# Fitting a minibinder to a zinc finger protein

A leucine on one of the target's strands lies at the middle of this site, where two helices of the starting binder meet it. The target is a zinc finger protein from Eubacteriales, and the binder is a 64-residue minibinder.

Target sequence: MNKSREIVCIVCPNGCRMNVAYDENNEVTLVENASCKKGEEYAVNEIQFPKRSITSTVGVINGVLPLVSVRTDKPIPKEKISAALDEIKKIRLEAPVTFHQIIINDLLGTGAQLISTKEVTKVEKL

Starting binder: SDDEDLTDEEVARFRAALEAEGKDTSDERIVRRALLLAKQLFPDDPEADFPPNIAEELFDAVAN

Predicted starting complex, target first:
């Protein structure tokens, strides 16, 4: 069964409104009203390469909590989520961790940052 | 947050996520501590469907 979606191009200032037809496997079959190849490629990528945000945790050393919650500041390609989670689980942060601290500036080359969503203060040793 | 704020339903849901990842959930105290940590880290999402990696990380953090 064919599906369609309107996508507004963000590659250039023209903001072309494209109609994209695709199948149940997210394979694009037609792109209408694209003004240029870059716009057409943008539309195809938006359909064929779905993106998701990540929420996870990172280990904290000497913190009042042993983990801090983290998230990506924007969605990343769905196929990179497993590798991203593997990278995130290896991270250990030294307390204190501040709110919205940038932990990874460019997660797996996606342009997304990994940021904290909670403050974790340093524990005082006895 | 409240130490007695855990319902049987949310504990069961969290235990199921841990068991899906092969964790030994026989010690309910560890399961409950991990869920309490989850509620501290994600206070606005108490019925969130935690991905397996989050449940596993929480469990491992309190089991040690």
């Amino acid at each position: 069964m064919n599906k369609s979606r309107e996508i507004v191009c963000i590659v250039c200032p023209n903001g072309c409104r494209m109609n994209v037809a695709y199948d149940e496997n997210n394979e694009v079959t037609l792109v209408e009203n694209a003004s240029c190849k870059k716009g057409e490629e943008y539309a195809v990528n938006e359909i064929q390469f779905p993106k998701r945000s990540i929420t996870s945790t990172v280990g904290v050393i000497n913190g009042v909590l042993p983990l801090v919650s983290v998230r990506t500041d924007k969605p990343i390609p769905k196929e990179k989520i497993s590798a991203a989670l593997d990278e995130i689980k290896k991270i250990r942060l030294e307390a204190p961790v501040t709110f919205h601290q940038i932990i990874i500036n460019d997660l797996l080359g996606t342009g997304a940052q990994l940021i904290s969503t909670k403050e974790v203060t340093k524990v005082e040793k006895l | 947050s409240d130490d007695e704020d855990l319902t049987d339903e949310e504990v069961a849901r969290f235990r199921a996520a841990l068991e899906a990842e092969g964790k030994d959930t026989s010690d309910e105290r560890i399961v409950r501590r991990a869920l309490l940590l989850a509620k501290q880290l994600f206070p606005d999402d108490p019925e969130a469907d935690f991905p397996p990696n989050i449940a596993e990380e929480l469990f491992d953090a309190v089991a040690n």

Every structure and outcome here comes from computer prediction, with no laboratory measurement behind it. Each trial edits the binder and is compared with the template, the best design up to that point.

That central leucine is target L67. Along its strand lie V68 and S69, with L65 and P66 in the preceding loop. Target T55, S56 and T57 form another strand, L85 and K89 sit on a helix, and K118 is in a loop.

## Helix 4 and the target's strands

Problem: Binder L58, in helix 4, rests against target L67. What does L to F at position 58 do?

Solution: It is predicted to weaken binding, and the template stays. The model cannot place the variant reliably, perhaps because the ring needs more room than this spot offers.

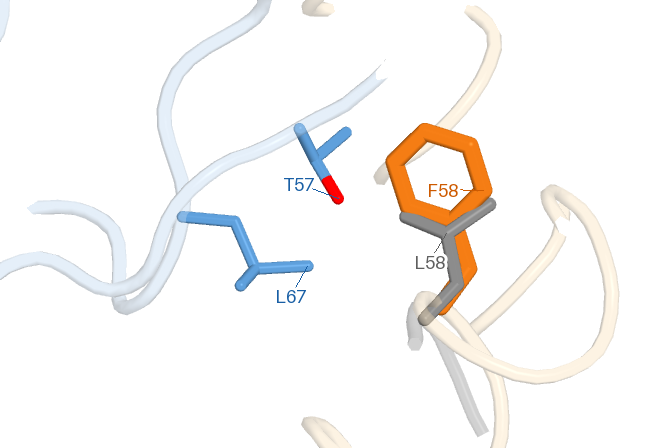
L to F at position 58 near target T57 and L67, with the old side chain gray, the new one orange and target residues blue. Each close-up shows one of several predicted models, with close polar atoms joined by dashes; the discussion ignores those that don't recur across predictions.

Problem: Binder N53, also in helix 4, only grazes target S56 and L85. How does N to H at position 53 fare?

Solution: The modelled interaction gets stronger, and H53 joins the template. It hydrogen-bonds to the backbone of target T55 and lies against L85. A ring offering both polar nitrogens and a flat face probably suits this mixed surface.

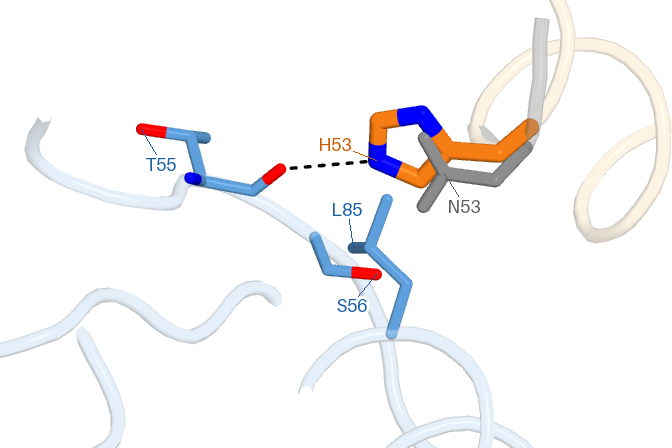
N to H at position 53, with target T55, S56 and L85.

## Helices 2 and 4 and the loop at F42

Problem: In helix 2, binder L37 contacts target P66, while L41 contacts L67, V68 and K118 and hydrogen-bonds through its backbone to S69. H53 holds target T55 and L85. What follows from L to K at position 37, L to V at 41 and H to E at 53?

Solution: The variant is predicted to bind far worse and is dropped. No dependable complex emerges. Lost hydrophobic packing and new charges are plausible causes, but their effects cannot be separated.

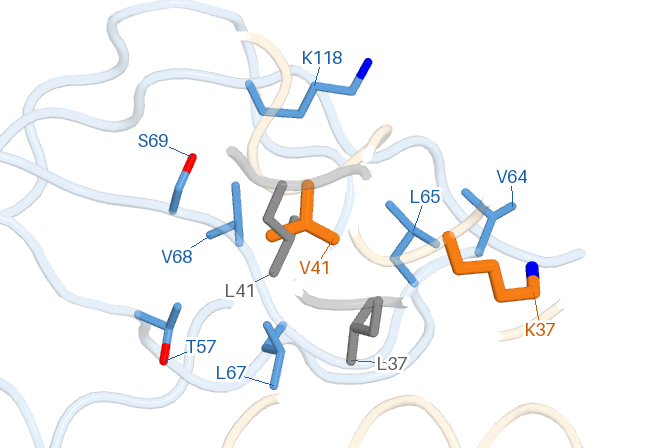
L to V at position 41 and L to K at 37, with target T57, L65 to S69 and their neighbors.

Problem: Binder F42, in a loop, covers target T55, T57 and S69. H53 meets target T55 and L85, and E57 in helix 4 brushes T57, L67 and K89. What about F to Y at position 42, H to M at 53 and E to Y at 57?

Solution: This set is computed to be strongly unfavorable, so the template stands. The binder's placement becomes uncertain. Methionine cannot repeat histidine's hydrogen bond, though either tyrosine could also be responsible.

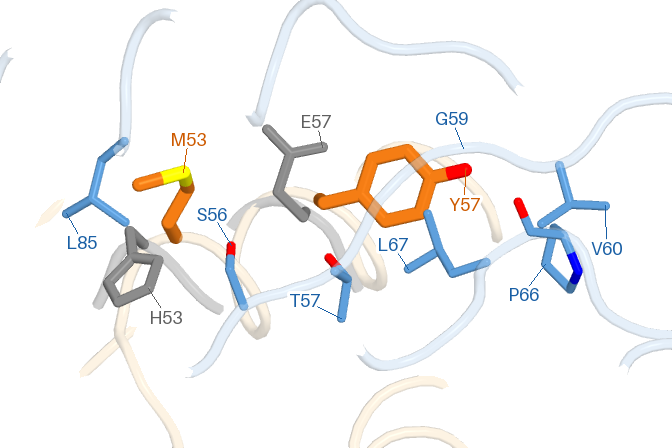
E to Y at position 57 and H to M at 53, overlaid on the template's pose near target S56, T57, L67 and L85.

## Around helices 3 and 4

Problem: Binder L58 still sits against target L67. How does L to M at position 58 compare?

Solution: The modelled interaction gets weaker, and leucine stays. M58 reaches target T57 as well as L67, and binder Q40 gains target L65, but binder I54 loses target T55. The longer chain may nudge the helix out of place.

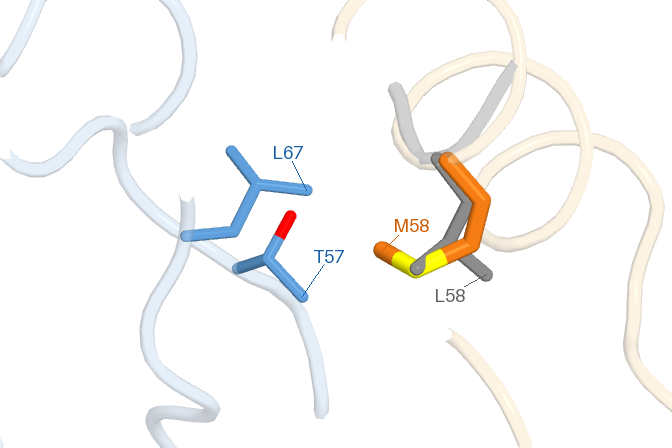
L to M at position 58, with target T57 and L67.

Problem: Binder E57 makes only glancing contact with target T57, L67 and K89. What happens with E to H at position 57?

Solution: The edit is predicted to strengthen binding and is carried forward. H57 hydrogen-bonds to both the backbone and side chain of target T57 and leans on K89. Elsewhere, binder L37 gains target L67, binder H53 gains target S56, and binder E56 forms a salt bridge with target K89. Anchoring to the strand probably settles the wider interface.

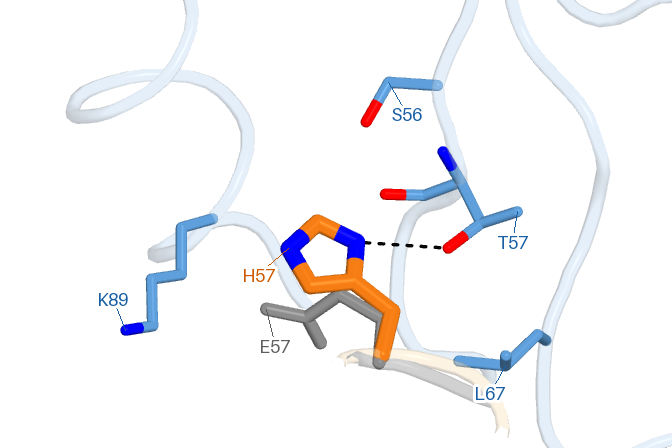
E to H at position 57, with target S56, T57, L67 and K89.

Problem: Binder D49, in helix 3, has no lasting contact with the target. What does D to R at position 49 bring?

Solution: It is predicted to weaken binding sharply and is discarded. The model finds no convincing arrangement, which the contacts do not explain. Reversing the charge might disturb the binder's own fold.

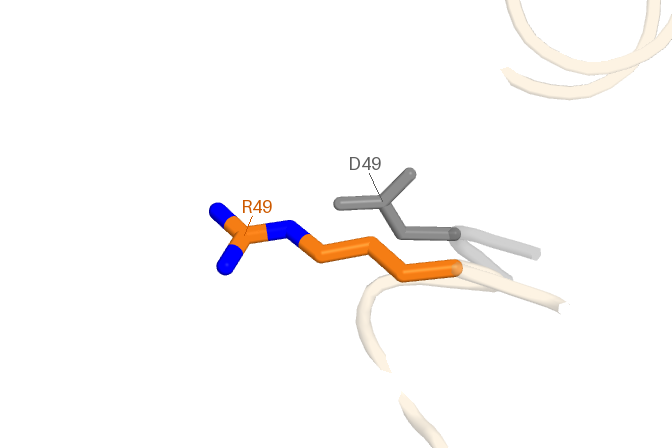
D to R at position 49, overlaid on the template's pose, with no target residue near enough to draw.

Problem: Binder E56, in helix 4, pairs with target K89. How does E to D at position 56 turn out?

Solution: Predicted binding is about the same, and the template keeps E56. Aspartate retains the salt bridge, suggesting that either acid can reach the flexible lysine.

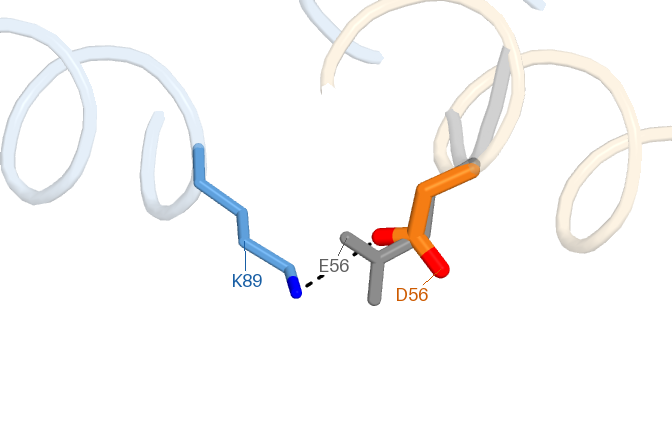
E to D at position 56, with target K89.

## Target L67 and its surroundings

Problem: Binder L41 nestles against target L67 and V68, its backbone bonded to S69. What comes of L to K at position 41?

Solution: The modelled interaction gets much weaker, and L41 remains. The complex is no longer predicted with confidence. A charged side chain is probably costly to bury against these hydrophobic residues.

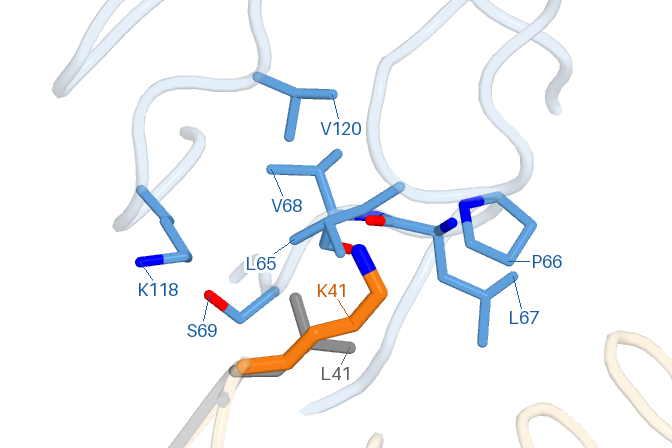
L to K at position 41, overlaid on the template's pose beside target L65 to S69, K118 and V120.

Problem: Binder H57 hydrogen-bonds to target T57 and touches K89. What is the effect of H to R at position 57?

Solution: The variant is predicted to bind worse and is set aside. R57 lies against target L67 and K89 but loses the bonds to T57 and approaches the similarly charged R92. The neighboring contacts that arrived with H57 also vanish. Lost anchoring and repulsion may both contribute.

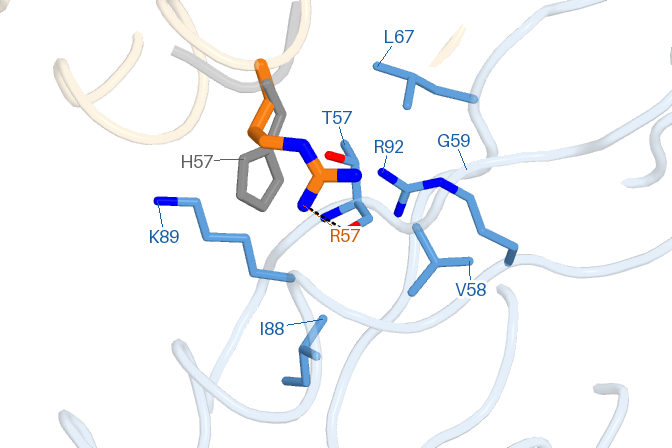
H to R at position 57, with target T57, L67, K89, R92 and their neighbors.

Problem: Binder L37 and A61, the latter in helix 4, both contact target P66 and L67, while F42 covers T55, T57 and S69. What about L to Q at position 37, F to A at 42 and A to S at 61?

Solution: Together they are computed to be very unfavorable, and none is kept. No trustworthy binding mode appears. Each edit reduces hydrophobic surface, a likely shared cause.

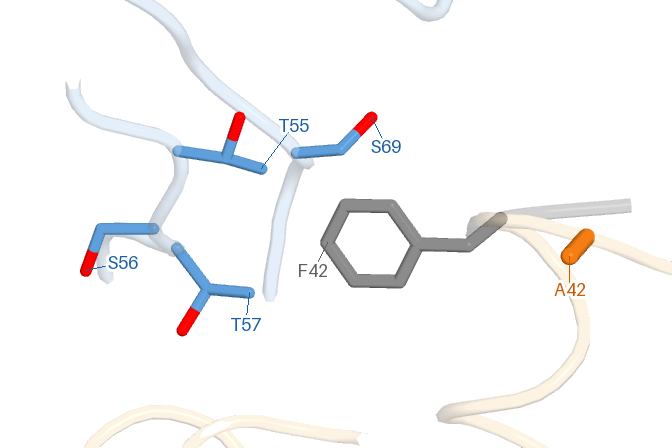
F to A at position 42, overlaid on the template's pose near target T55, S56, T57 and S69.

## The target's loops and the T55 strand

Problem: Binder Q40, in helix 2, skims target L65 and K118. H53 engages target T55, S56 and L85, and I54 in helix 4 rests on T55 and S56. What follows from Q to L at position 40, H to N at 53 and I to V at 54?

Solution: The design is predicted to bind much worse, leaving the template unchanged. L40 contacts target L65 and K118, N53 hydrogen-bonds to S56 and touches L85, and V54 keeps only S56. Losing these positions' hold on target T55 may matter, but no edit is isolated here.

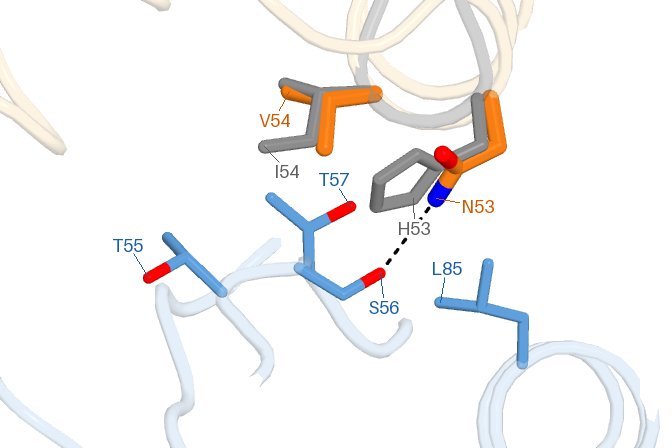
H to N at position 53 and I to V at 54, with target T55, S56, T57 and L85.

Problem: Binder Q40 again lies loosely by target L65 and K118. What does Q to V at position 40 do alone?

Solution: The modelled interaction hardly changes, so Q40 stays. Valine settles against target L65, a hydrophobic contact that apparently adds little.

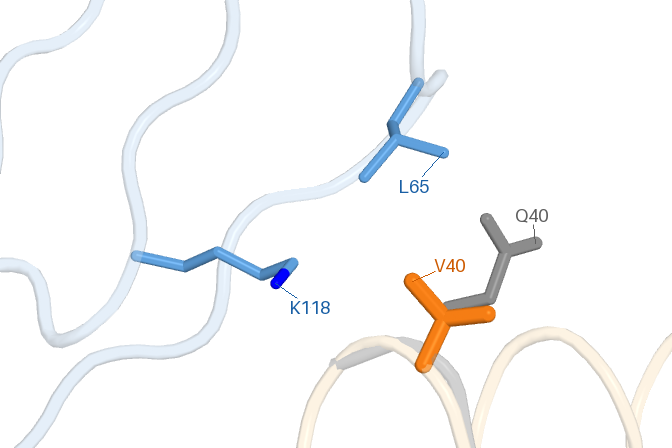
Q to V at position 40, with target L65 and K118.

Problem: Binder H57 bonds to target T57 and leans on K89. How does H to L at position 57 fare?

Solution: It is predicted to weaken binding, and histidine is retained. L57 merely brushes target S56, T57, L67 and K89, and the neighboring contacts gained with H57 disappear again. Leucine is uncharged, so hydrogen bonding to T57 looks like the missing ingredient common to it and arginine.

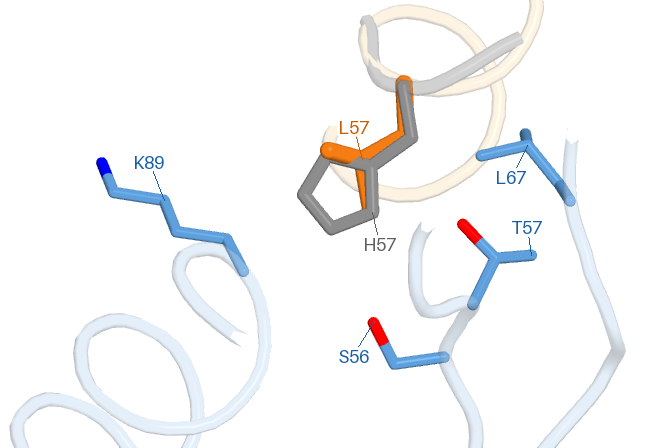
H to L at position 57, with target S56, T57, L67 and K89.

Problem: Binder P51, in the loop before helix 4, makes no consistent target contact. What happens with P to Q at position 51?

Solution: The edit is computed to be favorable, and Q51 enters the template. It only grazes target T55, too little to explain the gain. Removing proline may let the loop relax.

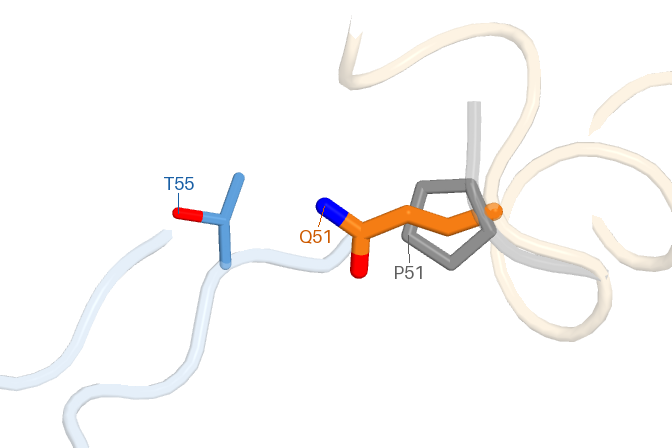
P to Q at position 51, with target T55.

Problem: Binder I54 rests on target T55 and S56. What does I to V at position 54 do alone?

Solution: Predicted binding is essentially unchanged, and I54 stays. Valine touches the same residues more lightly, so close packing here seems dispensable.

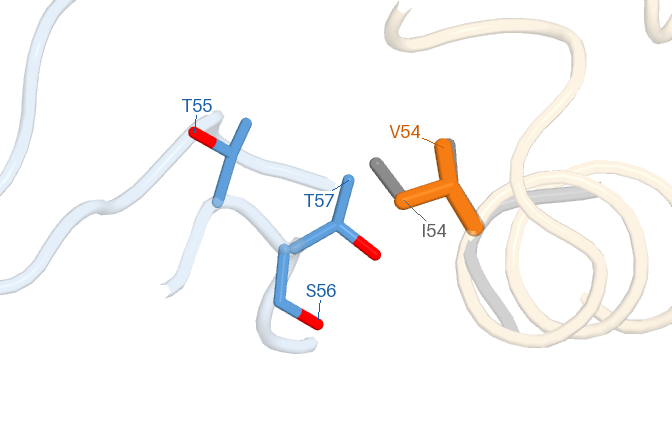
I to V at position 54, with target T55, S56 and T57.

## Across both target strands

Problem: Binder F42 covers target T55, T57 and S69, H53 engages T55, S56 and L85, and L58 now just brushes L67. What comes of F to D at position 42, H to L at 53 and L to M at 58?

Solution: The modelled interaction gets far weaker, and the template holds. The binder has no well-defined position. Methionine at 58 was unfavorable in an earlier prediction, and losing both rings probably compounds that.

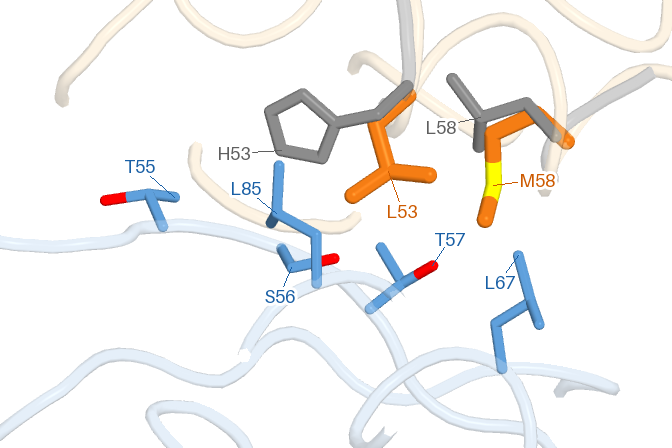
H to L at position 53 and L to M at 58, overlaid on the template's pose near target T55 to T57, L67 and L85.

Problem: In this template, binder Q40 has a backbone hydrogen bond with target K118, I54 rests on T55 and S56, and L58 brushes L67. What about Q to V at position 40, I to V at 54 and L to A at 58?

Solution: The variant is predicted to bind better and becomes the template. V40 contacts target L65, while V54 and A58 only lightly touch their former partners. Each valine was neutral alone, so less bulk at 58 may help, as the phenylalanine and methionine results also suggest. Alanine was never tried alone, however, and the gain belongs to the combination.

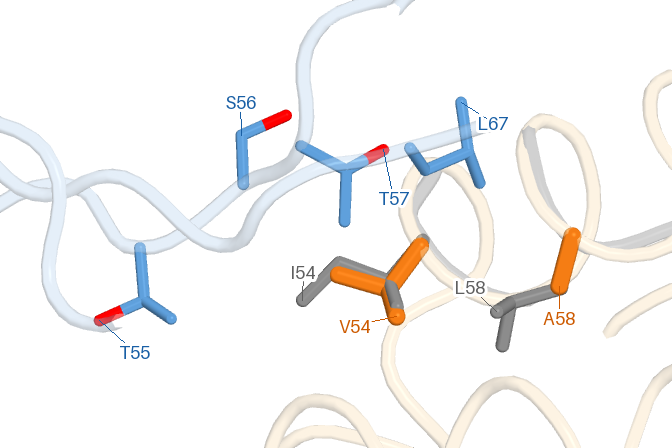
I to V at position 54 and L to A at 58, with target T55, S56, T57 and L67.

## What the target wants

The best design carries V40, Q51, H53, V54, H57 and A58. It is predicted to bind far better than the starting binder, with a confidently modelled interface.

Final binder: SDDEDLTDEEVARFRAALEAEGKDTSDERIVRRALLLAKVLFPDDPEADFQPHVAEHAFDAVAN

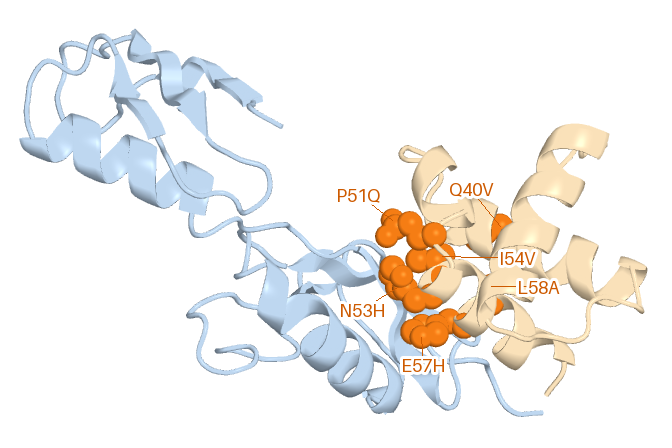
The whole final complex, with the target pale blue, the binder pale orange and side chains that differ from the start as orange spheres.

The predictions favor a hydrophobic patch bordered by polar anchors. Binder L41 sits on target L67 and V68, with its backbone bonded to S69. Binder L37 and A61 cover target P66, and F42 spans T55, T57 and S69, although these three were only edited in combinations.

Along helix 4, the predictions favor histidine at 53 and 57, hydrogen-bonding to target T55 and T57, and accept either acid at 56 opposite target K89. They also favor glutamine over proline at binder position 51, and allow valine at 40 and 54 alongside a small residue at 58.

They argue against lysine at binder position 41, arginine at 49, arginine or leucine at 57, and phenylalanine or methionine at 58.